# An antibody Fv against a peptidoglycan-binding domain from Ottowia

The target is a peptidoglycan-binding domain-containing protein from Ottowia, and the sequence studied may represent a single domain of it.

Target sequence: MVTAPLPGRPEPAPVVAPARLTLRDAQTRLNGMGYDAGPADGVVGRRTAAALRAFQRDHGLPDSGRLDEATRQALTAPR

The binder is an antibody Fv of 225 residues.

Starting design: VH: QVQLVQSGAEVKKPGSSVKVSCKASGGIPSKYSVSWVRQAPGQGLEWMGGIYQTDGYTNYAQKFQGRVTITADESSAYMELSSLRSEDTAVYYCATTTFIPVGLLREYWGQGTLVTVSS VL: DIQMTQSPSTLSASVGDRVTITCRASQNVYIGLAWYQQKPGKAPNLLIYKRSNLGTGVPSRFSGSGSGTEFTLTISSLQPDDLATYYCQQQFKLYTFGQGTKVEVK

Here is the predicted structure of the unmutated complex.
Amino acid sequence: MVTAPLPGRPEPAPVVAPARLTLRDAQTRLNGMGYDAGPADGVVGRRTAAALRAFQRDHGLPDSGRLDEATRQALTAPR
Amino acid sequence: QVQLVQSGAEVKKPGSSVKVSCKASGGIPSKYSVSWVRQAPGQGLEWMGGIYQTDGYTNYAQKFQGRVTITADESSAYMELSSLRSEDTAVYYCATTTFIPVGLLREYWGQGTLVTVSS
Amino acid sequence: DIQMTQSPSTLSASVGDRVTITCRASQNVYIGLAWYQQKPGKAPNLLIYKRSNLGTGVPSRFSGSGSGTEFTLTISSLQPDDLATYYCQQQFKLYTFGQGTKVEVK
């Protein structure tokens, strides 16, 4: 049983978090869920903003039309 | 009617791997996701991870990161758990949901696959 | 990962009773909360999603409420068919089940 930390050991590499959902990925997810985000091109147009607001309303988030962090988190989990 | 049919029960030795399959008998549209959930005897439900079938994007619960791999093809999903221990003895379920934009969510569950890990 | 704590772990109630089960999240999950019912030997069934939406075919005696970190499943009048274990699950950031609440009939 190890009762003390190993001395002199460098800090372990951070646990790799899943890659942050890009706007292109979000557009793909929104389209796959049936929200019409338009092309998954990484550009916020009217269709993408409207799709984001619709998704946000359905999830009880502020309906900013932006890929904010709460929205990114809600889109990340597979459902 | 969508039905999820899982592979049969398995008996495994500690340190080995198991791969459980989950096949949709009616076909799964590309907008489905698949989750894997396990339940040890007499215990609660535990989400392991899932996959989006449209882009193959996966996420895993931290507890299983590094030991679980989830994959999918057009009609099936697979969960592989490596370095098995006795506490991995459980019924393993696959579940899938279809997203419908007006908030209607339909969810389908497989019948479960008992994996027993013993010496 | 977000931790989910249910209470009580077990409850015993009579047919016709109002039953309340609570679920607490370790951080804000907004309305990303589902409730599942599991009967012995069977896969879980979805009861409630997005806090308060009834799943397909779920009787209206089931309801869900709450937001953020505190959520409640209510059975307005317990029926014999409701003998089961109930789980909450946060669905905002990945998925995490609560430990379950076993409902027994007196």

The site combines helical residues, including R29, M33, H59, A70 and Q73, with neighboring loops and the terminal stretch A77, P78 and R79. Binder residues carry the prefix H: for the heavy chain or L: for the light chain, and target residues have none. Numbering is sequential along each chain and follows no antibody convention.

All structures and binding effects are computed estimates, untested by experiment. Each variant is built on and compared with the incumbent, the best design up to that point.

## The rim of the terminal stretch

The first variant is H:Y52→D/L:Q91→L. In the starting design, H:Y52 of CDR-H2 rests against R29 and P78, while L:Q91 of CDR-L3 lies against R79 and hydrogen-bonds to it. For this variant, binding is expected to be weaker than the incumbent's. No reliable pose emerges. Losing an aromatic surface, a polar partner for R79, or both could be responsible.

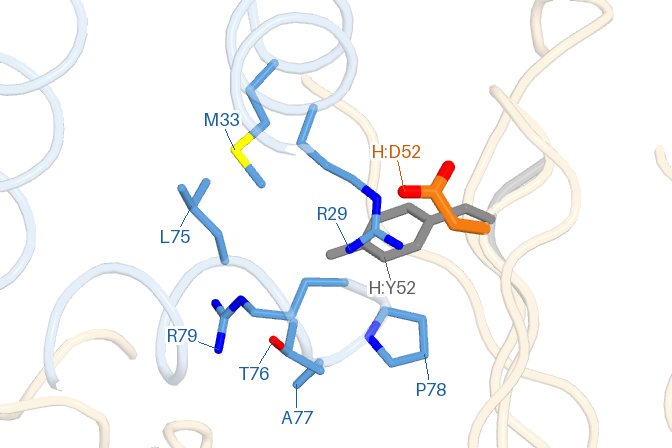
H:Y52→D overlaid on the earlier pose near R29 and P78, with the old side chain gray, the new one orange and target residues blue. These views use one predicted model apiece and draw its polar contacts as dashes; the text goes by what most predictions agree on, which may be fewer bonds.

L:F92→M replaces a CDR-L3 ring that lies on the helical residues A70, Q73 and A74. The mutation is predicted to make the binder less sticky toward the target, and the complex cannot be modeled with confidence. Methionine is also hydrophobic, but its flexible chain probably covers this patch less well than a flat, rigid ring.

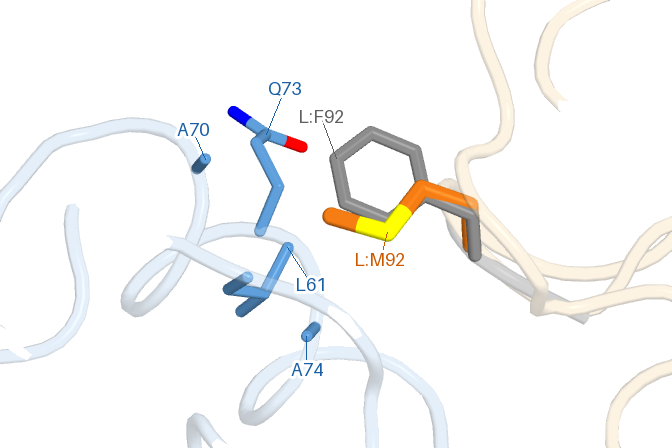
L:F92→M overlaid on the earlier pose beside L61, A70, Q73 and A74.

H:G50→L adds a side chain at a CDR-H2 position with no persistent target contact. With it, the binder is predicted to hold the target more avidly, and the variant becomes the incumbent. The leucine packs against A77, plausibly filling space beside the small alanine with nonpolar surface.

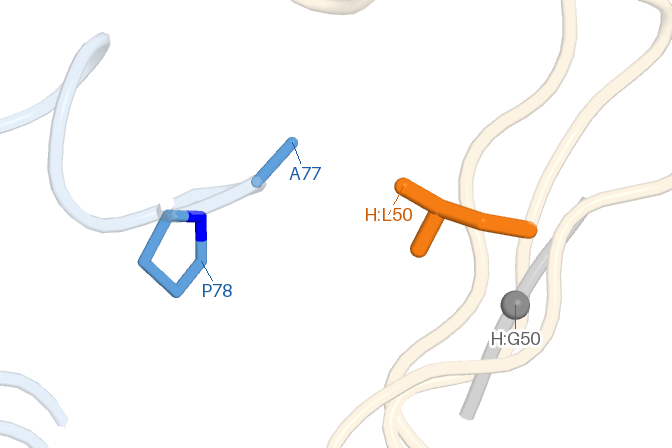
H:G50→L next to A77 and P78.

H:L50→Y/L:L94→Q changes both that leucine on A77 and a CDR-L3 leucine that only grazes T76 and A77. This sequence is predicted to bind much more loosely, and its placement is uncertain. Tyrosine may be too bulky for the space, or glutamine may unsettle CDR-L3; the pairing does not separate these explanations.

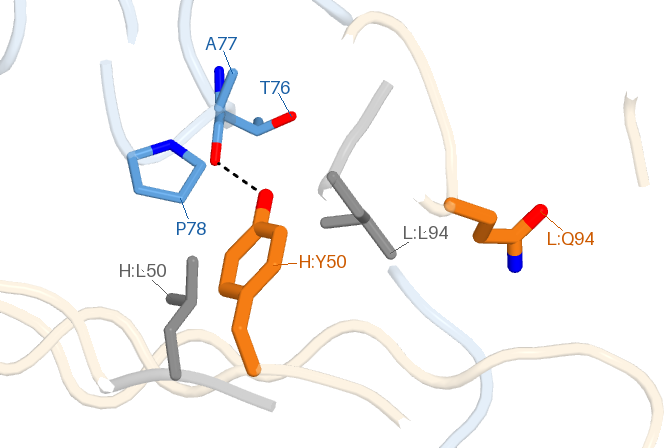
H:L50→Y/L:L94→Q around T76, A77 and P78.

In H:D55→N/H:F99→V, the original aspartate forms a salt bridge with R29, and the CDR-H3 phenylalanine now rests on P78 and R79. We would expect binding far weaker than the incumbent's. No dependable pose results. Asparagine keeps the shape of aspartate without its charge, and valine has less reach than phenylalanine, so both halves could contribute.

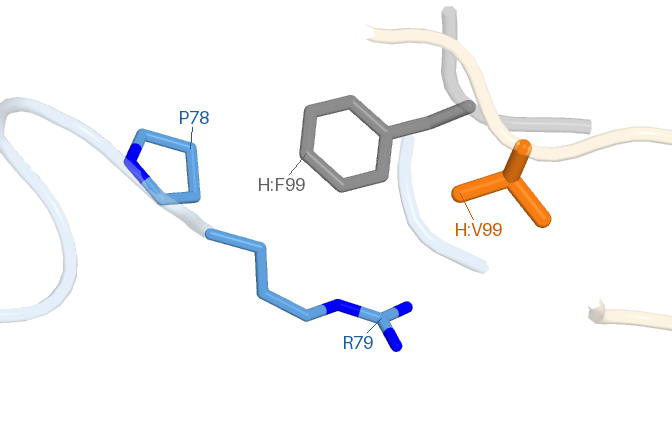
H:F99→V overlaid on the earlier pose near P78 and R79.

## The CDR3 loops and their neighbors

H:G103→Y/L:Y95→W enlarges a CDR-H3 glycine with no stable contact and a CDR-L3 tyrosine that packs on A77 and hydrogen-bonds to its backbone. In the model, these mutations render the binder less sticky. The pose moves, H:Y103 finds no lasting partner, and L:W95 settles on P78 and R79. P78 gains contacts with H:S33, H:W47 and H:L50 but loses H:Y52. The new contacts may not repay the lost hydrogen bond to A77, although the glycine replacement could also be costly.

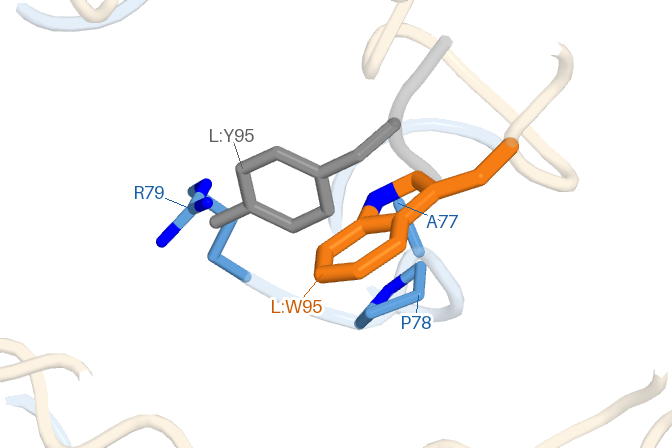
L:Y95→W beside A77, P78 and R79.

H:F99→Y/L:G32→L adds a hydroxyl to the ring on P78 and R79, and a side chain to a CDR-L1 position with no steady contact. The binder is expected to grip the target more avidly, and both mutations pass into the incumbent. H:Y99 now lies against M33 and L:L32 against H59, while L:Y30 gains P62 and L:F92 loses A74. Wider coverage of the site is a plausible explanation, but neither mutation can be credited alone.

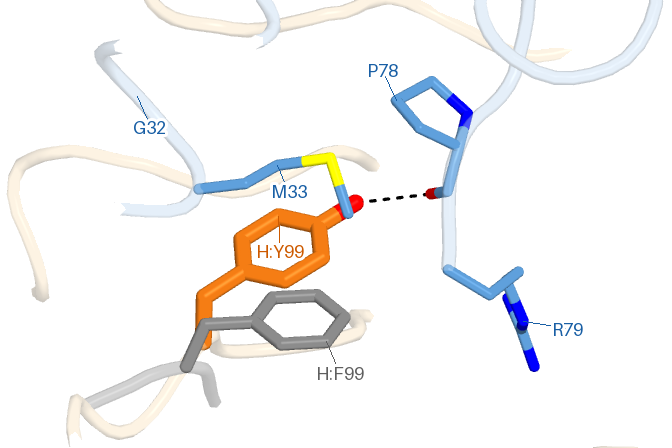
H:F99→Y among the target's G32, M33, P78 and R79.

H:T97→Y/L:K50→Y replaces a CDR-H3 threonine that brushes R79 and a CDR-L2 lysine that rests against H59. The resulting sequence is predicted to bind much more loosely. Without a trustworthy pose, crowding by one or both of the new rings remains a conjecture.

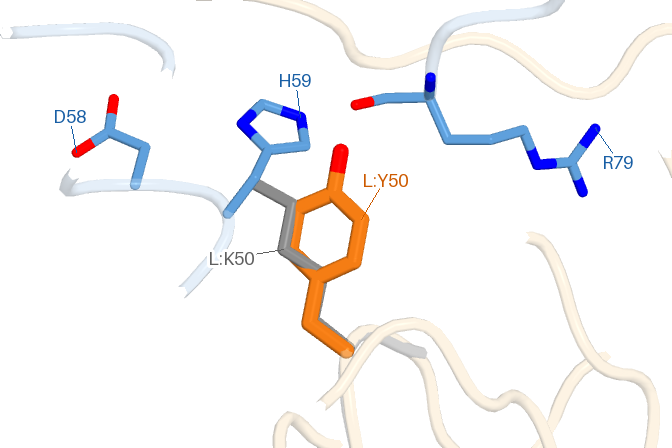
L:K50→Y overlaid on the earlier pose near D58, H59 and R79.

L:L94→N/L:Y95→R alters adjacent CDR-L3 residues. The leucine skims T76 and A77, while the tyrosine hydrogen-bonds to the A77 backbone and packs against A77 and R79. We would expect much weaker binding, and the model settles on no reliable arrangement. An arginine here would sit near the like charge of R79, which may compound the loss of the tyrosine.

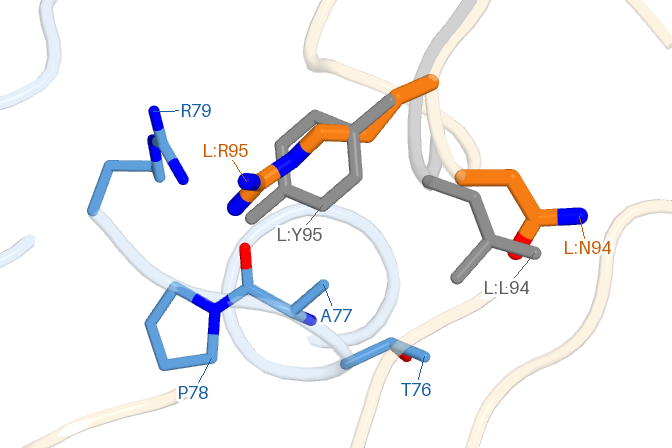
L:L94→N/L:Y95→R overlaid on the earlier pose along T76, A77, P78 and R79.

## Around the two arginines

L:Y95→E puts an acid in place of the same tyrosine on A77 and R79. This is predicted to make the binder far less sticky. The glutamate does form a salt bridge with R79, but the pose shifts and the contacts with A77 disappear. Complementary charge apparently cannot replace a ring that both packs and presents a hydroxyl to the backbone, a reading that also fits the tryptophan and arginine variants.

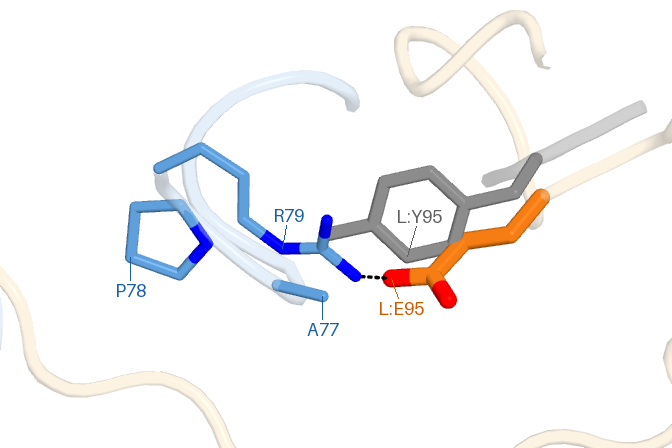
L:Y95→E beside A77, P78 and R79.

H:S33→D changes a CDR-H1 serine that has no consistent target contact. The binder is predicted to bind about as well as before, and the incumbent stands. The aspartate also finds no steady partner, suggesting that an acid gains little from merely being in the vicinity of R79.

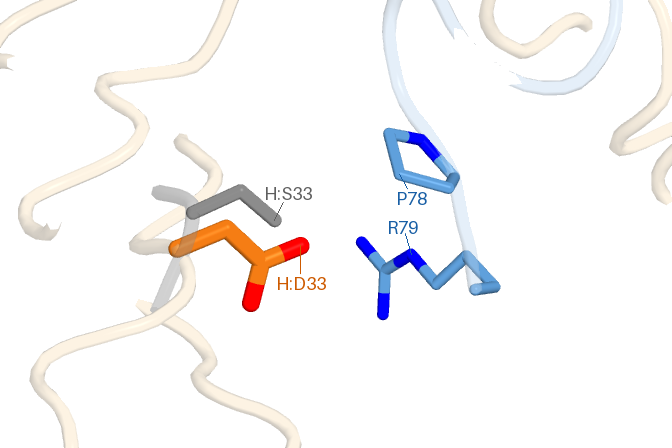
H:S33→D near P78 and R79.

H:D55→S acts alone on the aspartate that pairs with R29. This sequence is predicted to bind much more loosely. The short, neutral serine keeps no regular contact, and the binder moves. Together with the earlier asparagine variant, this suggests that the charge at this position helps anchor the heavy chain.

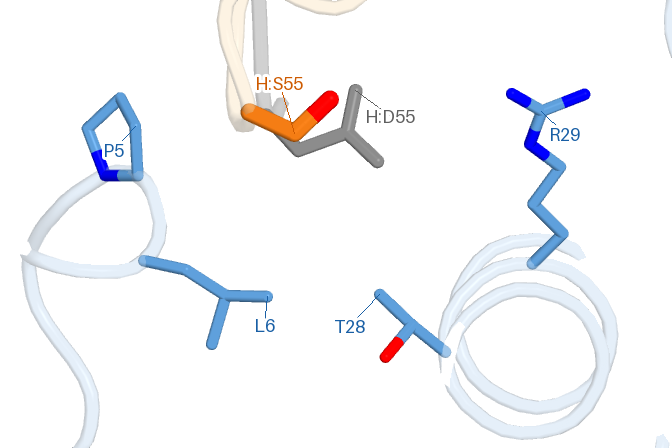
H:D55→S with P5, L6, T28 and R29.

H:E107→Q neutralizes a CDR-H3 glutamate that forms a salt bridge with R79 in the incumbent. We would expect binding to be far weaker. The glutamine makes no lasting contact, the pose shifts, and L:Y95 stops packing on R79. New hydrogen bonds, from L:K50 to the D58 backbone and from the L:Q91 backbone to R79, seem not to compensate. Since the two side chains are nearly equal in size, charge is the likely cause.

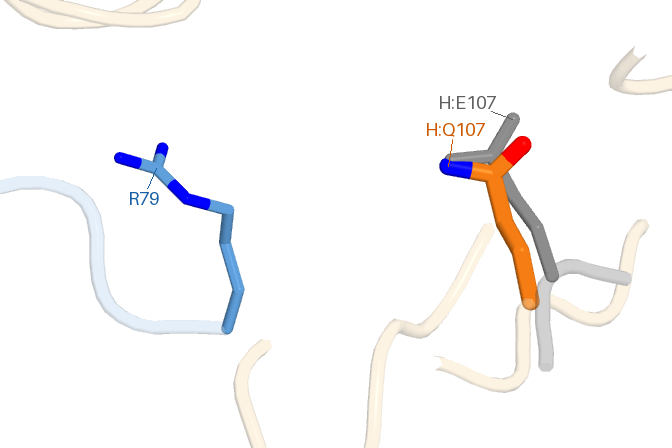
H:E107→Q beside R79.

## The flanks of the site

L:I31→L/L:K93→S changes a CDR-L1 isoleucine lying on H59 and G60 and a CDR-L3 lysine lying on Q73. The pair is predicted to leave the binder much less sticky. The leucine retains both partners, but the serine scarcely reaches Q73. In the shifted pose, L:Y30 gains G60 and L:Q91 hydrogen-bonds to R79, while L:Y95 loses its packing there. Shortening the lysine may remove useful contact, though the altered branching at L:31 could matter too.

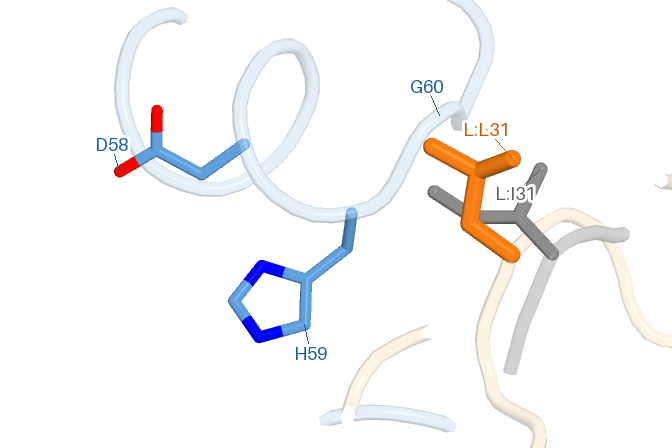
L:I31→L next to D58, H59 and G60.

H:Y52→W/L:N53→T enlarges a ring that now packs only on R29 and replaces a CDR-L2 asparagine with no steady contact. With these mutations, the binder is predicted to engage the target more avidly, and both enter the incumbent. The tryptophan spans R29 and P78, whereas the threonine stays out of contact. A broad indole suits the flat surfaces of arginine and proline, which offers a possible explanation, although the two mutations are not examined separately.

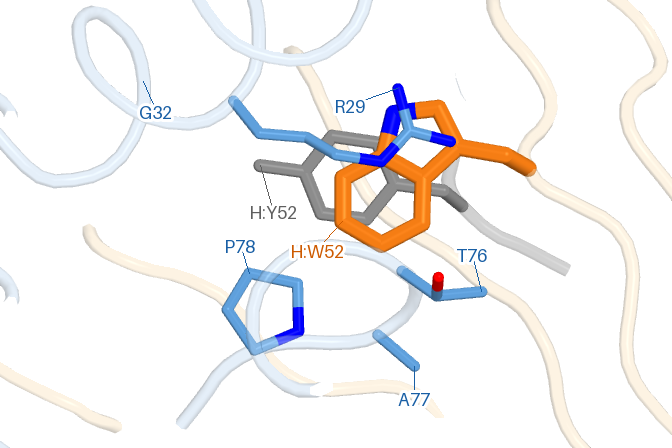
H:Y52→W among the target's R29, G32, T76, A77 and P78.

L:Y49→P/L:L94→P replaces a framework tyrosine packed against R79 and the leucine that lightly touches T76. This sequence is predicted to bind much more loosely. L:P49 hardly reaches R79, L:P94 has no stable contact, and H:Y57 loses a hydrogen bond to the A19 backbone. H:Y99 gains R79, L:Y30 gains G60, and L:K50 bonds to the D58 backbone. These additions probably cannot offset the missing ring or any backbone strain from the prolines.

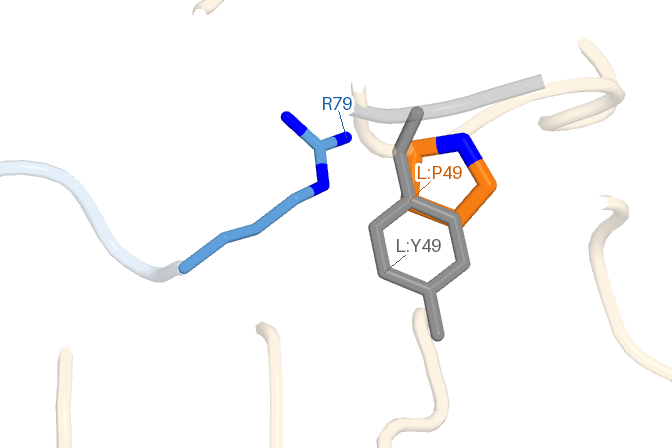
L:Y49→P beside R79.

H:E107→Q/L:I31→Y again neutralizes the salt-bridge partner of R79, while enlarging the residue on H59 and G60. We would expect weaker binding than the incumbent's. L:Y31 keeps both contacts and adds a backbone-to-backbone hydrogen bond with H59, and the heavy chain gains packing on P18 and P78. However, H:Q107 is unengaged, R79 also loses L:Y36 and L:Q91, and L:Y95 loses its bond to A77. The drop is milder than for H:E107→Q alone, but the incumbent differs, so a benefit from the tyrosine is uncertain.

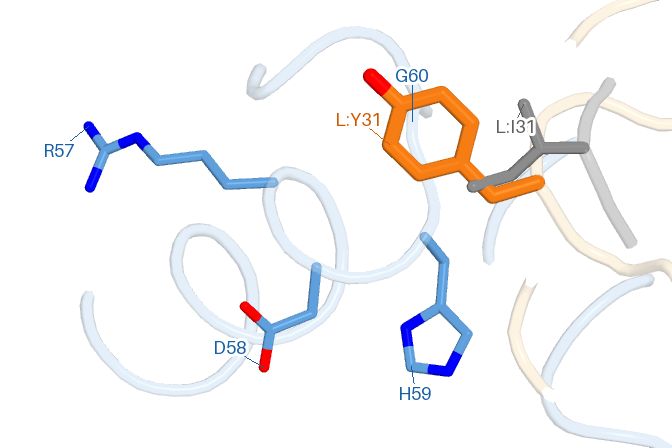
L:I31→Y alongside R57, D58, H59 and G60.

H:G103→S/L:L94→F changes two marginal residues, a glycine now just touching M33 and the leucine grazing T76. The mutations are predicted to render the binder far less sticky. Neither new side chain holds a contact, while H:Y57 gains R29 and H:Y99 gains P78. These contacts do not explain the result; altered loop conformation is one possibility.

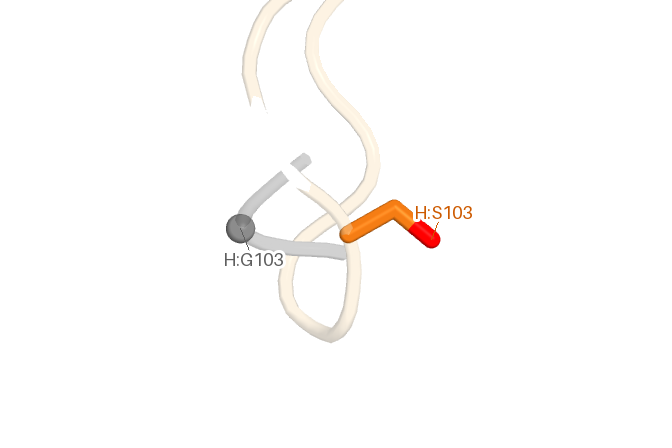
H:G103→S with the earlier binder overlaid on the new pose and no target residue close enough to be drawn.

## The assembled interface

The best design overall carries H:G50→L/H:Y52→W/H:F99→Y/L:G32→L/L:N53→T. It is predicted to bind far better than the starting design, with a confidently modeled interface.

Final design: VH: QVQLVQSGAEVKKPGSSVKVSCKASGGIPSKYSVSWVRQAPGQGLEWMGLIWQTDGYTNYAQKFQGRVTITADESSAYMELSSLRSEDTAVYYCATTTYIPVGLLREYWGQGTLVTVSS VL: DIQMTQSPSTLSASVGDRVTITCRASQNVYILLAWYQQKPGKAPNLLIYKRSTLGTGVPSRFSGSGSGTEFTLTISSLQPDDLATYYCQQQFKLYTFGQGTKVEVK

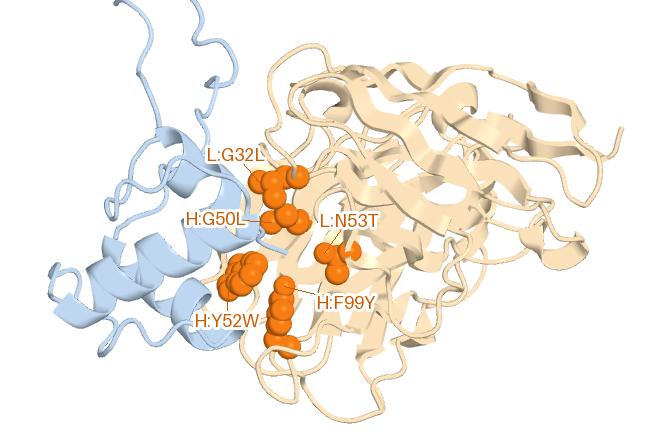
The final complex, with the target pale blue, the binder pale orange and side chains that differ from the start shown as orange spheres.

The predictions favor an acid paired with each of two arginines: H:D55 with R29, despite the nearby like charge of D25, and H:E107 with R79. R79 is further enclosed by packing from H:L105, L:Y49 and L:Q91 and by hydrogen bonds from L:Y36 and L:Y95. Tyrosine is preferred at L:95, where it also engages A77 and its backbone.

Around these anchors, the models favor aromatic and aliphatic cover. On the heavy chain, H:W52 spans R29 and P78, H:Y99 meets M33, and H:Y57 packs and hydrogen-bonds at A19. Leucine is preferred to glycine at H:50, although its contact with A77 is not prominent in the final model. On the light chain, L:I31, L:L32 and L:K50 surround H59, L:Y30 covers L61, P62 and A70, and L:F92 and L:K93 lie along the helix at Q73.

The predictions disfavor neutralizing either acid, trading the ring at L:92 for methionine, or placing a charge at L:95. They also suggest caution with new rings at H:50, H:97 and L:50 and with any replacement of H:G103 or L:L94, although all of those mutations are seen only in pairs.